Designing a nanobody against ribosomal protein S13-2

The target is 40S ribosomal protein S13-2 from lamiids, possibly a single domain of it: MCVKSVTGSKILRILKAHGLAPEIPEDLYHLIKKAVAIRKHLERNRKDKDSKFRLILVESRIHRLARYYKKTKKLPPVWKYESTTASTLVA

The starting binder is a nanobody (VHH): QVQLQESGGGLVQPGGSLRLSCAASGSVTSIYNNGWYRQAPGKQRELVAAILHLDRLIYADSVKGRFTISRDNAKNTVYLQMNSLKPEDTAVYYCTAELDDSPLTYWGQGTQVTVSS

Modelled complex:
């Protein structure tokens, strides 16, 4: 039961307080934020191959941490990183 | 705990070659990613090369065709073969390892590579 008069970030905090939305671990959150930033840069600079390879590295780290946190139950087993919607995880 | 130790750095003339090694020791289980970074004086640390899960390879544009990353997972060792070295390659080189069962990135202490005539 979320009240829409609460801001979007407060709604997530309320859900986390009631155990309804798991927290994204801080290191994973920062990697996702970095991946979103690199992807946004690549939209304007499509031929920047260094950033393209940096994105591949960052996303590999995201997948590794997600697997680790699912095994240690810090993330739900159905949680998935998707590059197309990742910006909604860090807004 | 995992410790990383780089070796193979030194002084070399332009056009020369060096081979860096980085051995992981301690509680090493399954290595997921390995990487090499470098930092020149007054500059930010930058990625040089990485060998990722399933042996996907990444190279910085500045080293493509000259540097080769490889690894021997049985020895928990990653290598960087550096050919056709240039003065611009002068830096401290650091290796990294990321294990499947840890959230940490482990870093070595660094090894100095100096390319000068």
């Amino acid at each position: 039961m979320c009240v829409k008069s609460v801001t979007g970030s407060k709604i997530l905090r309320i859900l986390k307080a009631h155990g309804l939305a798991p927290e994204i671990p801080e290191d994973l959150y920062h990697l996702i934020k970095k991946a979103v930033a690199i992807r946004k840069h690549l939209e304007r600079n499509r031929k920047d191959k260094d950033s393209k390879f940096r994105l591949i590295l960052v996303e590999s780290r995201i997948h590794r941490l997600a697997r680790y946190y699912k095994k240690t139950k810090k993330l739900p087993p159905v949680w998935k990183y998707e590059s197309t919607t990742a910006s909604t995880l860090v807004a | 705990q995992v410790q990383l130790q780089e070796s193979g750095g030194g002084l070399v003339q332009p056009g020369g070659s060096l081979r860096l090694s980085c051995a992981a020791s301690g509680s090493v289980t399954s290595i997921y990613n390995n990487g090499w970074y470098r930092q020149a004086p007054g500059k930010q640390r930058e990625l040089v090369a990485a060998i990722l899960h399933l042996d996907r390879l990444i190279y910085a544009d500045s080293v493509k065709g000259r540097f080769t990353i490889s690894r021997d997972n049985a020895k928990n060792t990653v290598y960087l073969q550096m050919n056709s070295l240039k003065p611009e390659d002068t830096a401290v080189y650091y290796c990294t390892a990321e294990l499947d069962d840890s959230p940490l990135t482990y870093w070595g202490q660094g090894t100095q590579v100096t390319v000068s005539s």

The site is helical, and includes the target's hydrophobic F53, I56 and L57, polar S60, positively charged R61, R64 and R67, and aromatic Y68. Numbering runs sequentially along each chain, not by an antibody scheme. Every structure and binding effect here is computed, not measured. Each mutant is compared with the baseline, the best design so far, and all substitutions are in the binder.

Problem: What does I58A, in CDR2, do?

Solution: Predicted affinity increases. Isoleucine lay against the target's F53, I56 and L57, while alanine reaches only F53. The binder's L47 and A60 now also meet F53, and its L52 shifts from target L57 to S60. Binder D61 loses a backbone hydrogen bond to target D50, but also escapes that residue's like charge. The smaller side chain may let the surfaces settle together better. I58A joins the baseline.

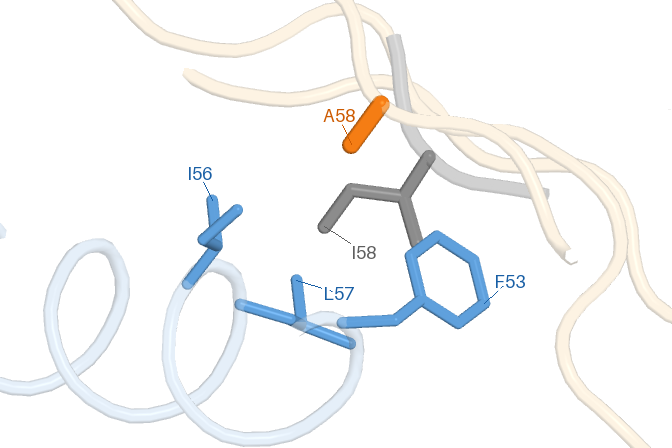
I58A near target F53, I56 and L57, with the old side chain gray, the new one orange and target residues blue. These views use one predicted model apiece and draw its polar contacts as dashes; the text counts only contacts that most of the models share.

Problem: How does T105V, in CDR3, fare?

Solution: It comes out ahead in the prediction and is kept. Valine replaces a hydroxyl with a methyl, but both residues only graze the target's R61 and R64, so the contacts do not explain the gain.

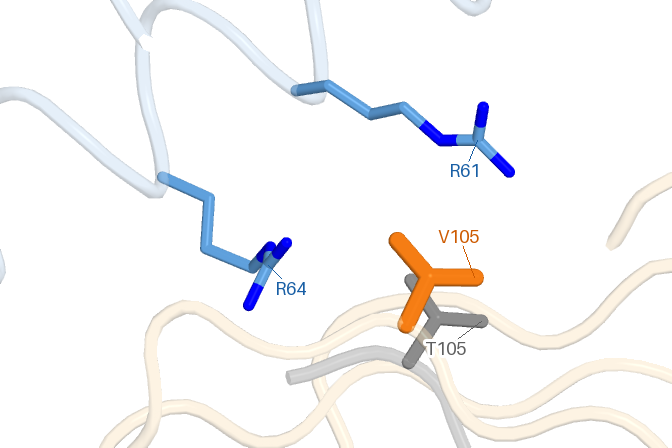
T105V near target R61 and R64.

Problem: What happens with S102Q and P103T together in CDR3?

Solution: Predicted affinity decreases sharply. Both original residues made backbone hydrogen bonds to target R64, and the proline rested against target Y68. The mutant cannot be placed reliably on the target. The loop's shape may be disturbed, but neither substitution can be singled out.

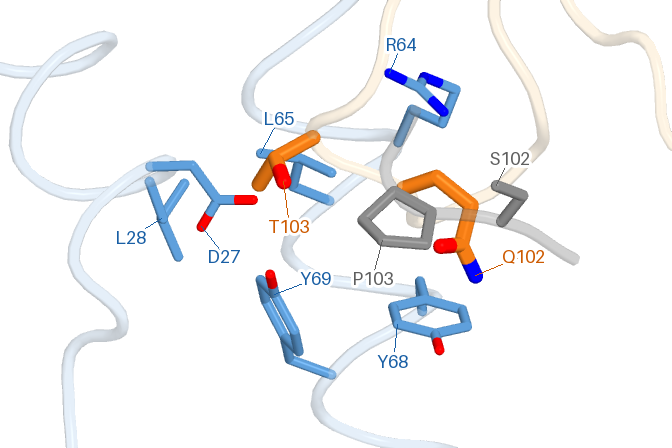
S102Q and P103T, overlaid on the baseline pose, near target R64, L65, Y68 and Y69.

Problem: What is the effect of D101S in CDR3?

Solution: It is predicted to be harmless, but no improvement, so the baseline stays. Aspartate and serine both just brush target Y68, suggesting that this negative charge contributes little.

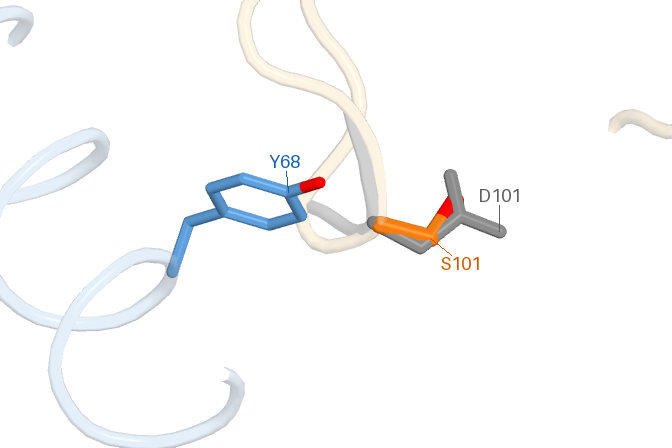
D101S near target Y68.

Problem: What about S102T?

Solution: Predicted affinity holds about level, and the substitution is not kept. The hydrogen bond to target R64 involves the backbone and survives the added methyl.

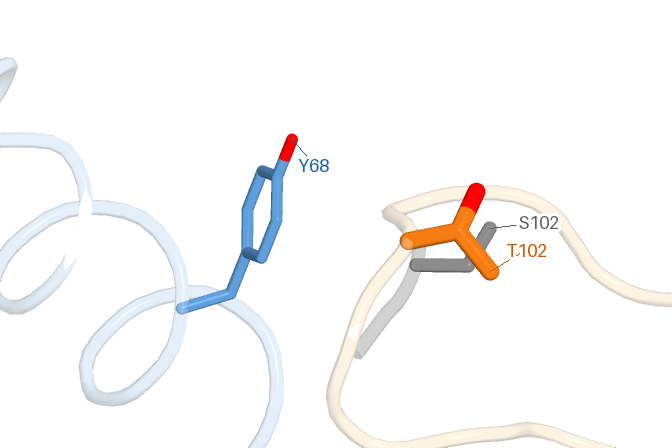
S102T near target Y68.

Problem: How do L52R in CDR2 and L104R in CDR3 fare together?

Solution: The mutant comes out behind in the prediction. Binder R52 keeps leucine's contact with target S60 and adds I56, while binder R104 loses the backbone hydrogen bond to target R64. Extra positive charge may suit this arginine-rich site poorly, though the two effects cannot be separated.

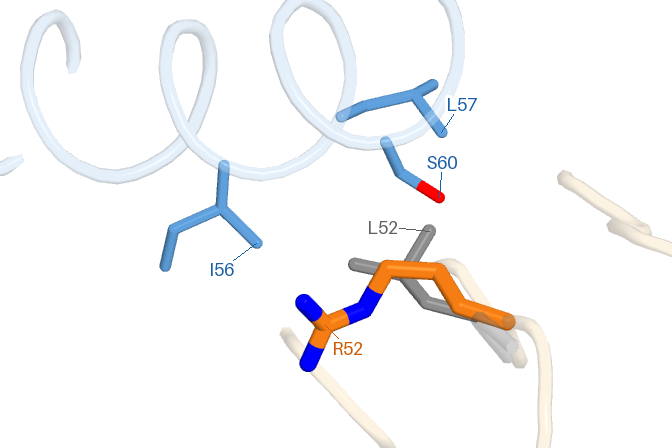
L52R near target I56, L57 and S60.

Problem: What does S102F do?

Solution: It is predicted to be harmful. Its own backbone bond to target R64 remains, but binder L104 loses its bond to that arginine, binder L52 leaves target S60, and binder A60 leaves target F53. The bulky ring seems to shift the wider interface.

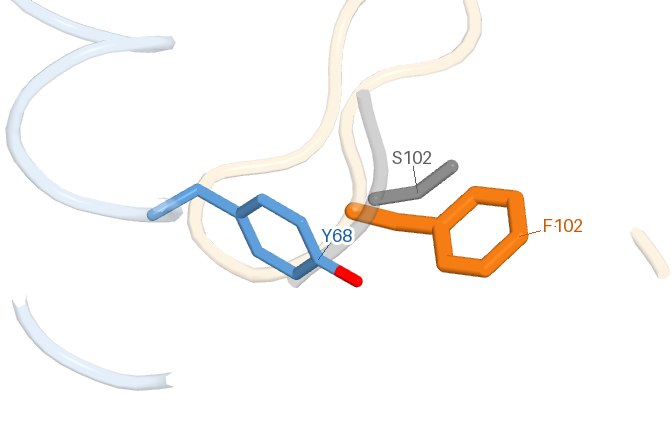
S102F near target Y68.

Problem: What follows from pairing D101N with P103K?

Solution: Predicted affinity hardly changes, and neither is kept. Asparagine skims target Y68 as aspartate did. Lysine, like proline, lies against Y68 and bonds through its backbone to target R64, so the proline ring appears dispensable in this pairing.

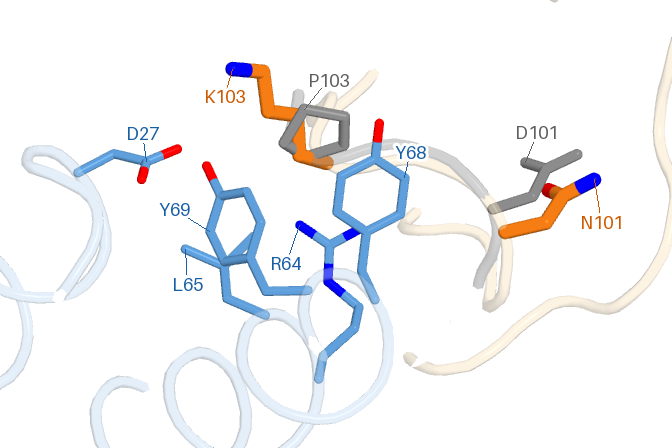
D101N and P103K near target R64, L65, Y68 and Y69.

Problem: How does D100P, in CDR3, fare?

Solution: It draws level in the prediction, leaving the baseline in place. Proline gives up aspartate's salt bridge to target R67 and only grazes Y68, and binder L104 loses its backbone bond to target R64. Either these links matter little, or a stiffer loop makes up for them.

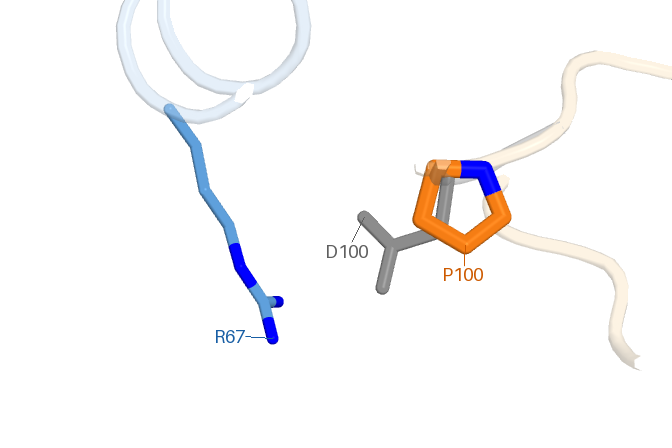
D100P near target R67.

Problem: What happens with Y59I in CDR2 and E98L in CDR3?

Solution: The pair is predicted to be very harmful. Binder Y59 had only slight contact with target F53, whereas E98 lay against the target's R61 and R64 and formed salt bridges with them. No dependable binding position emerges. Losing the glutamate's charge is the likelier cause, but this mutant does not isolate it.

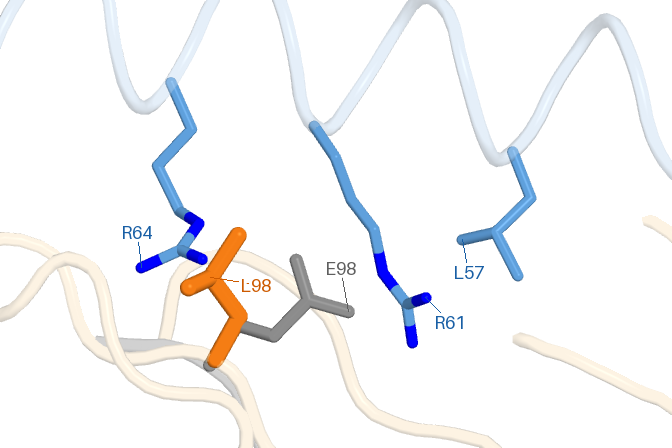
E98L, overlaid on the baseline pose, near target L57, R61 and R64.

Problem: What is the effect of S30V in CDR1 with D100E?

Solution: Predicted affinity increases, and both enter the baseline. Binder position 30 has no lasting target contact before or after, and glutamate keeps aspartate's salt bridge to target R67. Its longer reach might help, but the contacts do not show which substitution is responsible.

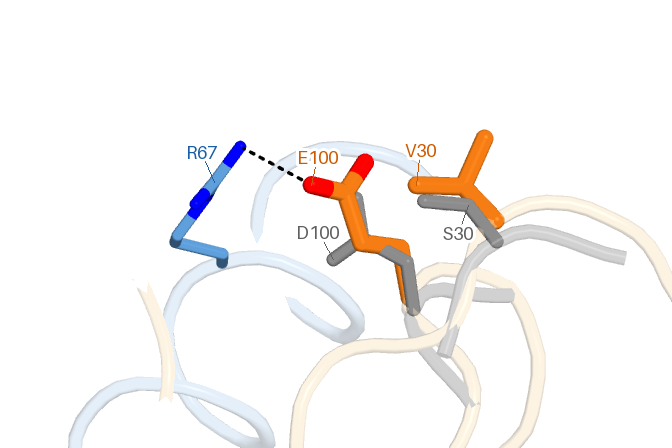
D100E, from the mutant also carrying S30V, near target R67.

Problem: What about S102N?

Solution: It is predicted to be neutral and is not adopted. Like serine and threonine, asparagine is compact and polar, and it preserves the backbone bond to target R64.

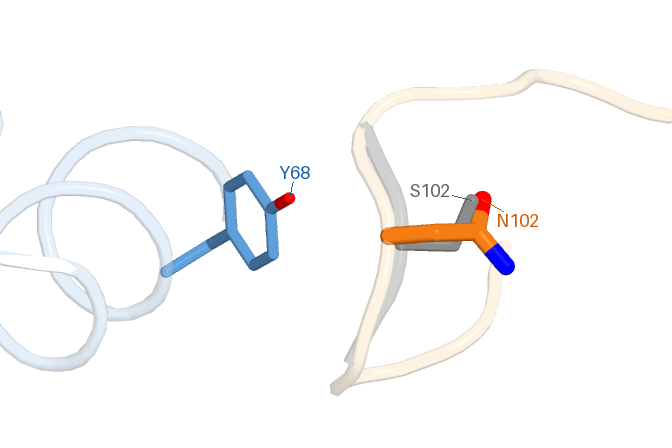
S102N near target Y68.

Problem: What does D101S do on the present baseline?

Solution: Again predicted affinity stays about the same, and aspartate is retained. Either side chain makes only glancing contact with target Y68.

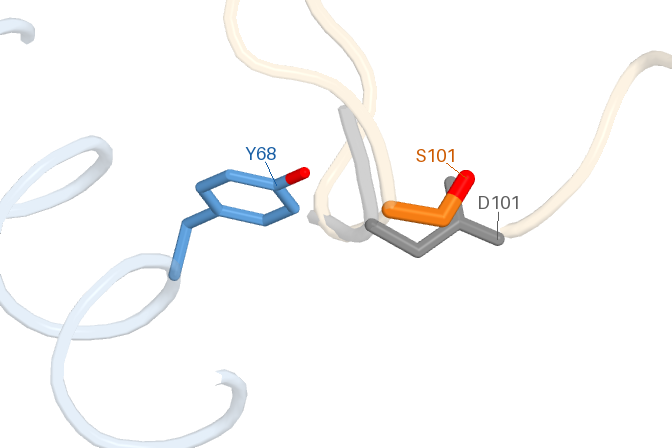
D101S beside target Y68.

Problem: How does L104A, in CDR3, fare?

Solution: It is predicted to be harmless, though not a gain to carry forward. Alanine keeps the backbone bond to target R64, so leucine's larger side chain seems to add little.

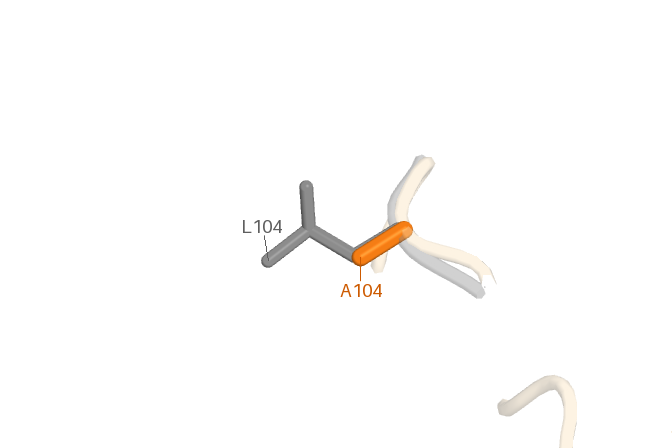
L104A, with no target residue close enough to be drawn.

Problem: What follows from R56Y in CDR2 with S102P?

Solution: The mutant comes out far behind in the prediction. Binder R56 only brushed target I56, while S102 bonded through its backbone to target R64. The complex no longer takes a clear arrangement. Proline restricts the backbone and lacks an amide hydrogen, which could upset the loop, but the tyrosine may also contribute.

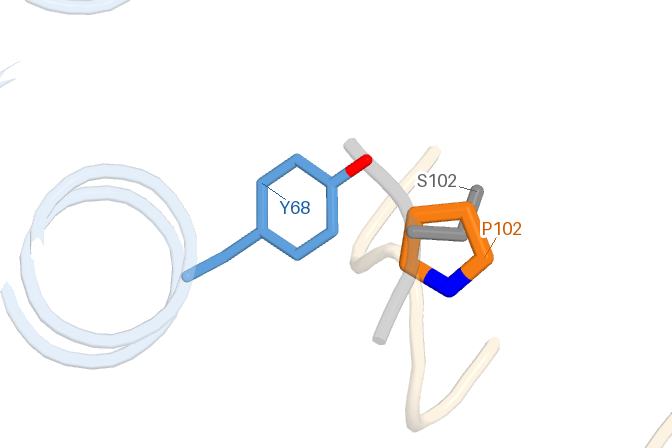
S102P near target Y68.

Problem: What is the effect of H53W in CDR2?

Solution: Predicted affinity decreases. Histidine's hydrogen bond to target R67 gives way to simple packing by tryptophan, and binder L104 loses its backbone bond to target R64. A smaller, polar ring seems the better partner for R67.

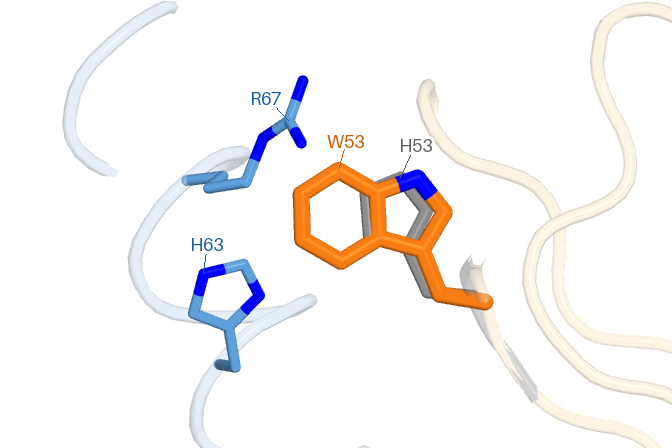
H53W near target H63 and R67.

Problem: What does S102F do on the present baseline?

Solution: It comes out behind in the prediction once more. Its own backbone bond holds and binder A50 gains contact with target F53, but binder L104 again loses its bond to target R64. Since D100P lost that bond at no apparent cost, the ring's bulk may matter more than the bond itself.

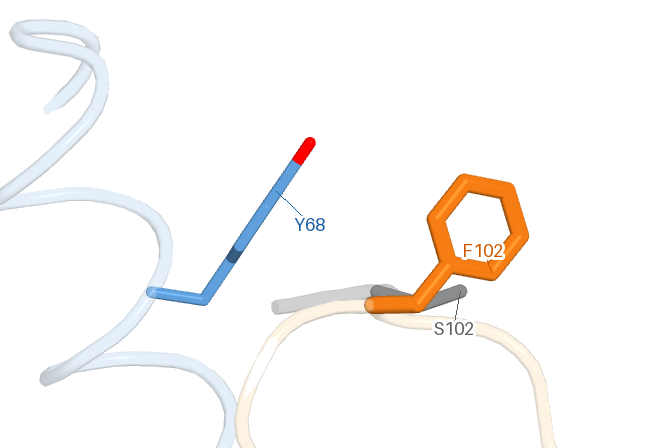
S102F beside target Y68.

Problem: How does L52Y fare?

Solution: It is predicted to be severely harmful. Leucine sat against target S60, and with tyrosine the binder finds no convincing position. The space probably cannot take a larger residue, which would also fit the earlier mutant containing L52R.

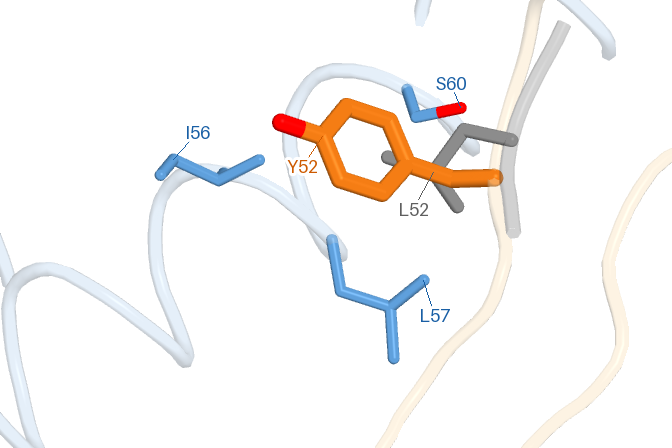
L52Y near target I56, L57 and S60.

Problem: What happens with E98Q?

Solution: Predicted affinity decreases steeply, and the binder's placement becomes uncertain. Glutamine is nearly the same shape as glutamate but cannot form its salt bridges to the target's R61 and R64. This points to the negative charge as essential, consistent with the mutant containing E98L.

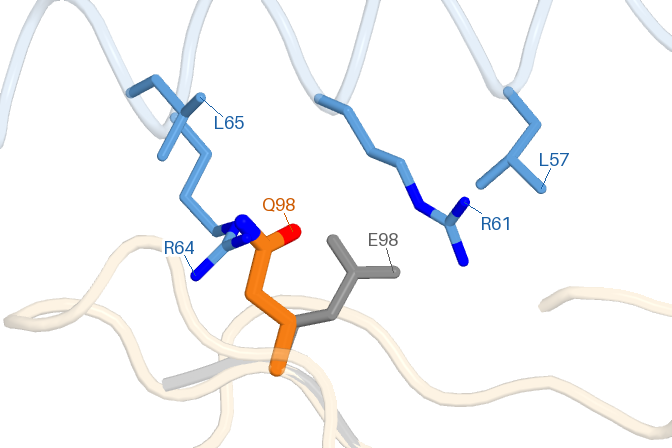
E98Q, overlaid on the baseline pose, near target L57, R61, R64 and L65.

The best design carries S30V, I58A, D100E and T105V. It comes out far ahead of the start in the prediction, with moderate confidence in the modelled interface.

Its sequence is: QVQLQESGGGLVQPGGSLRLSCAASGSVTVIYNNGWYRQAPGKQRELVAAILHLDRLAYADSVKGRFTISRDNAKNTVYLQMNSLKPEDTAVYYCTAELEDSPLVYWGQGTQVTVSS

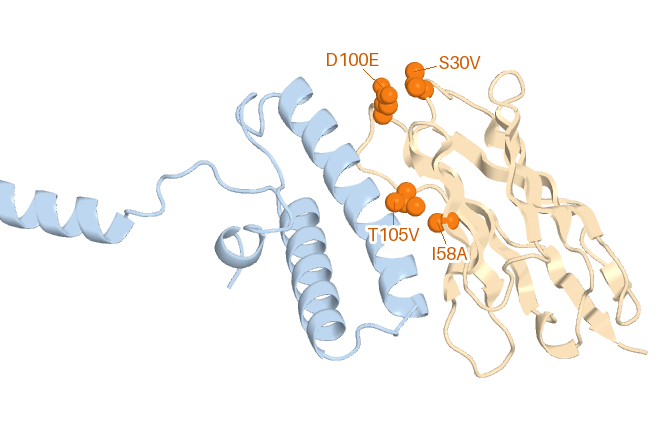
The whole final complex, target pale blue and binder pale orange, with side chains that differ from the start as orange spheres.

What does this target want from a binder? Above all, the predictions favor a negative charge at binder position 98, where glutamate pairs with the target's R61 and R64. The CDR3 backbone at 99 and 102 to 104 also holds R64, and compact polar residues suit 102. Target R67 is met by a hydrogen bond from binder H53 and a salt bridge from E100, although the latter link appears expendable.

At the hydrophobic patch, the predictions favor modest size: alanine at binder 58, beside L47 and A60 against target F53, and leucine at 52 against target S60. Valine is favored at 105 for unclear reasons, and 101 tolerates losing its charge. The binder's Y32, N33 and Y37 contact the target's R64, S60 and R61 respectively, but were never varied. The predictions argue against neutralizing binder position 98, against bulkier aromatics at 52, 53 or 102, and, less certainly, against adding arginines next to this already positive site.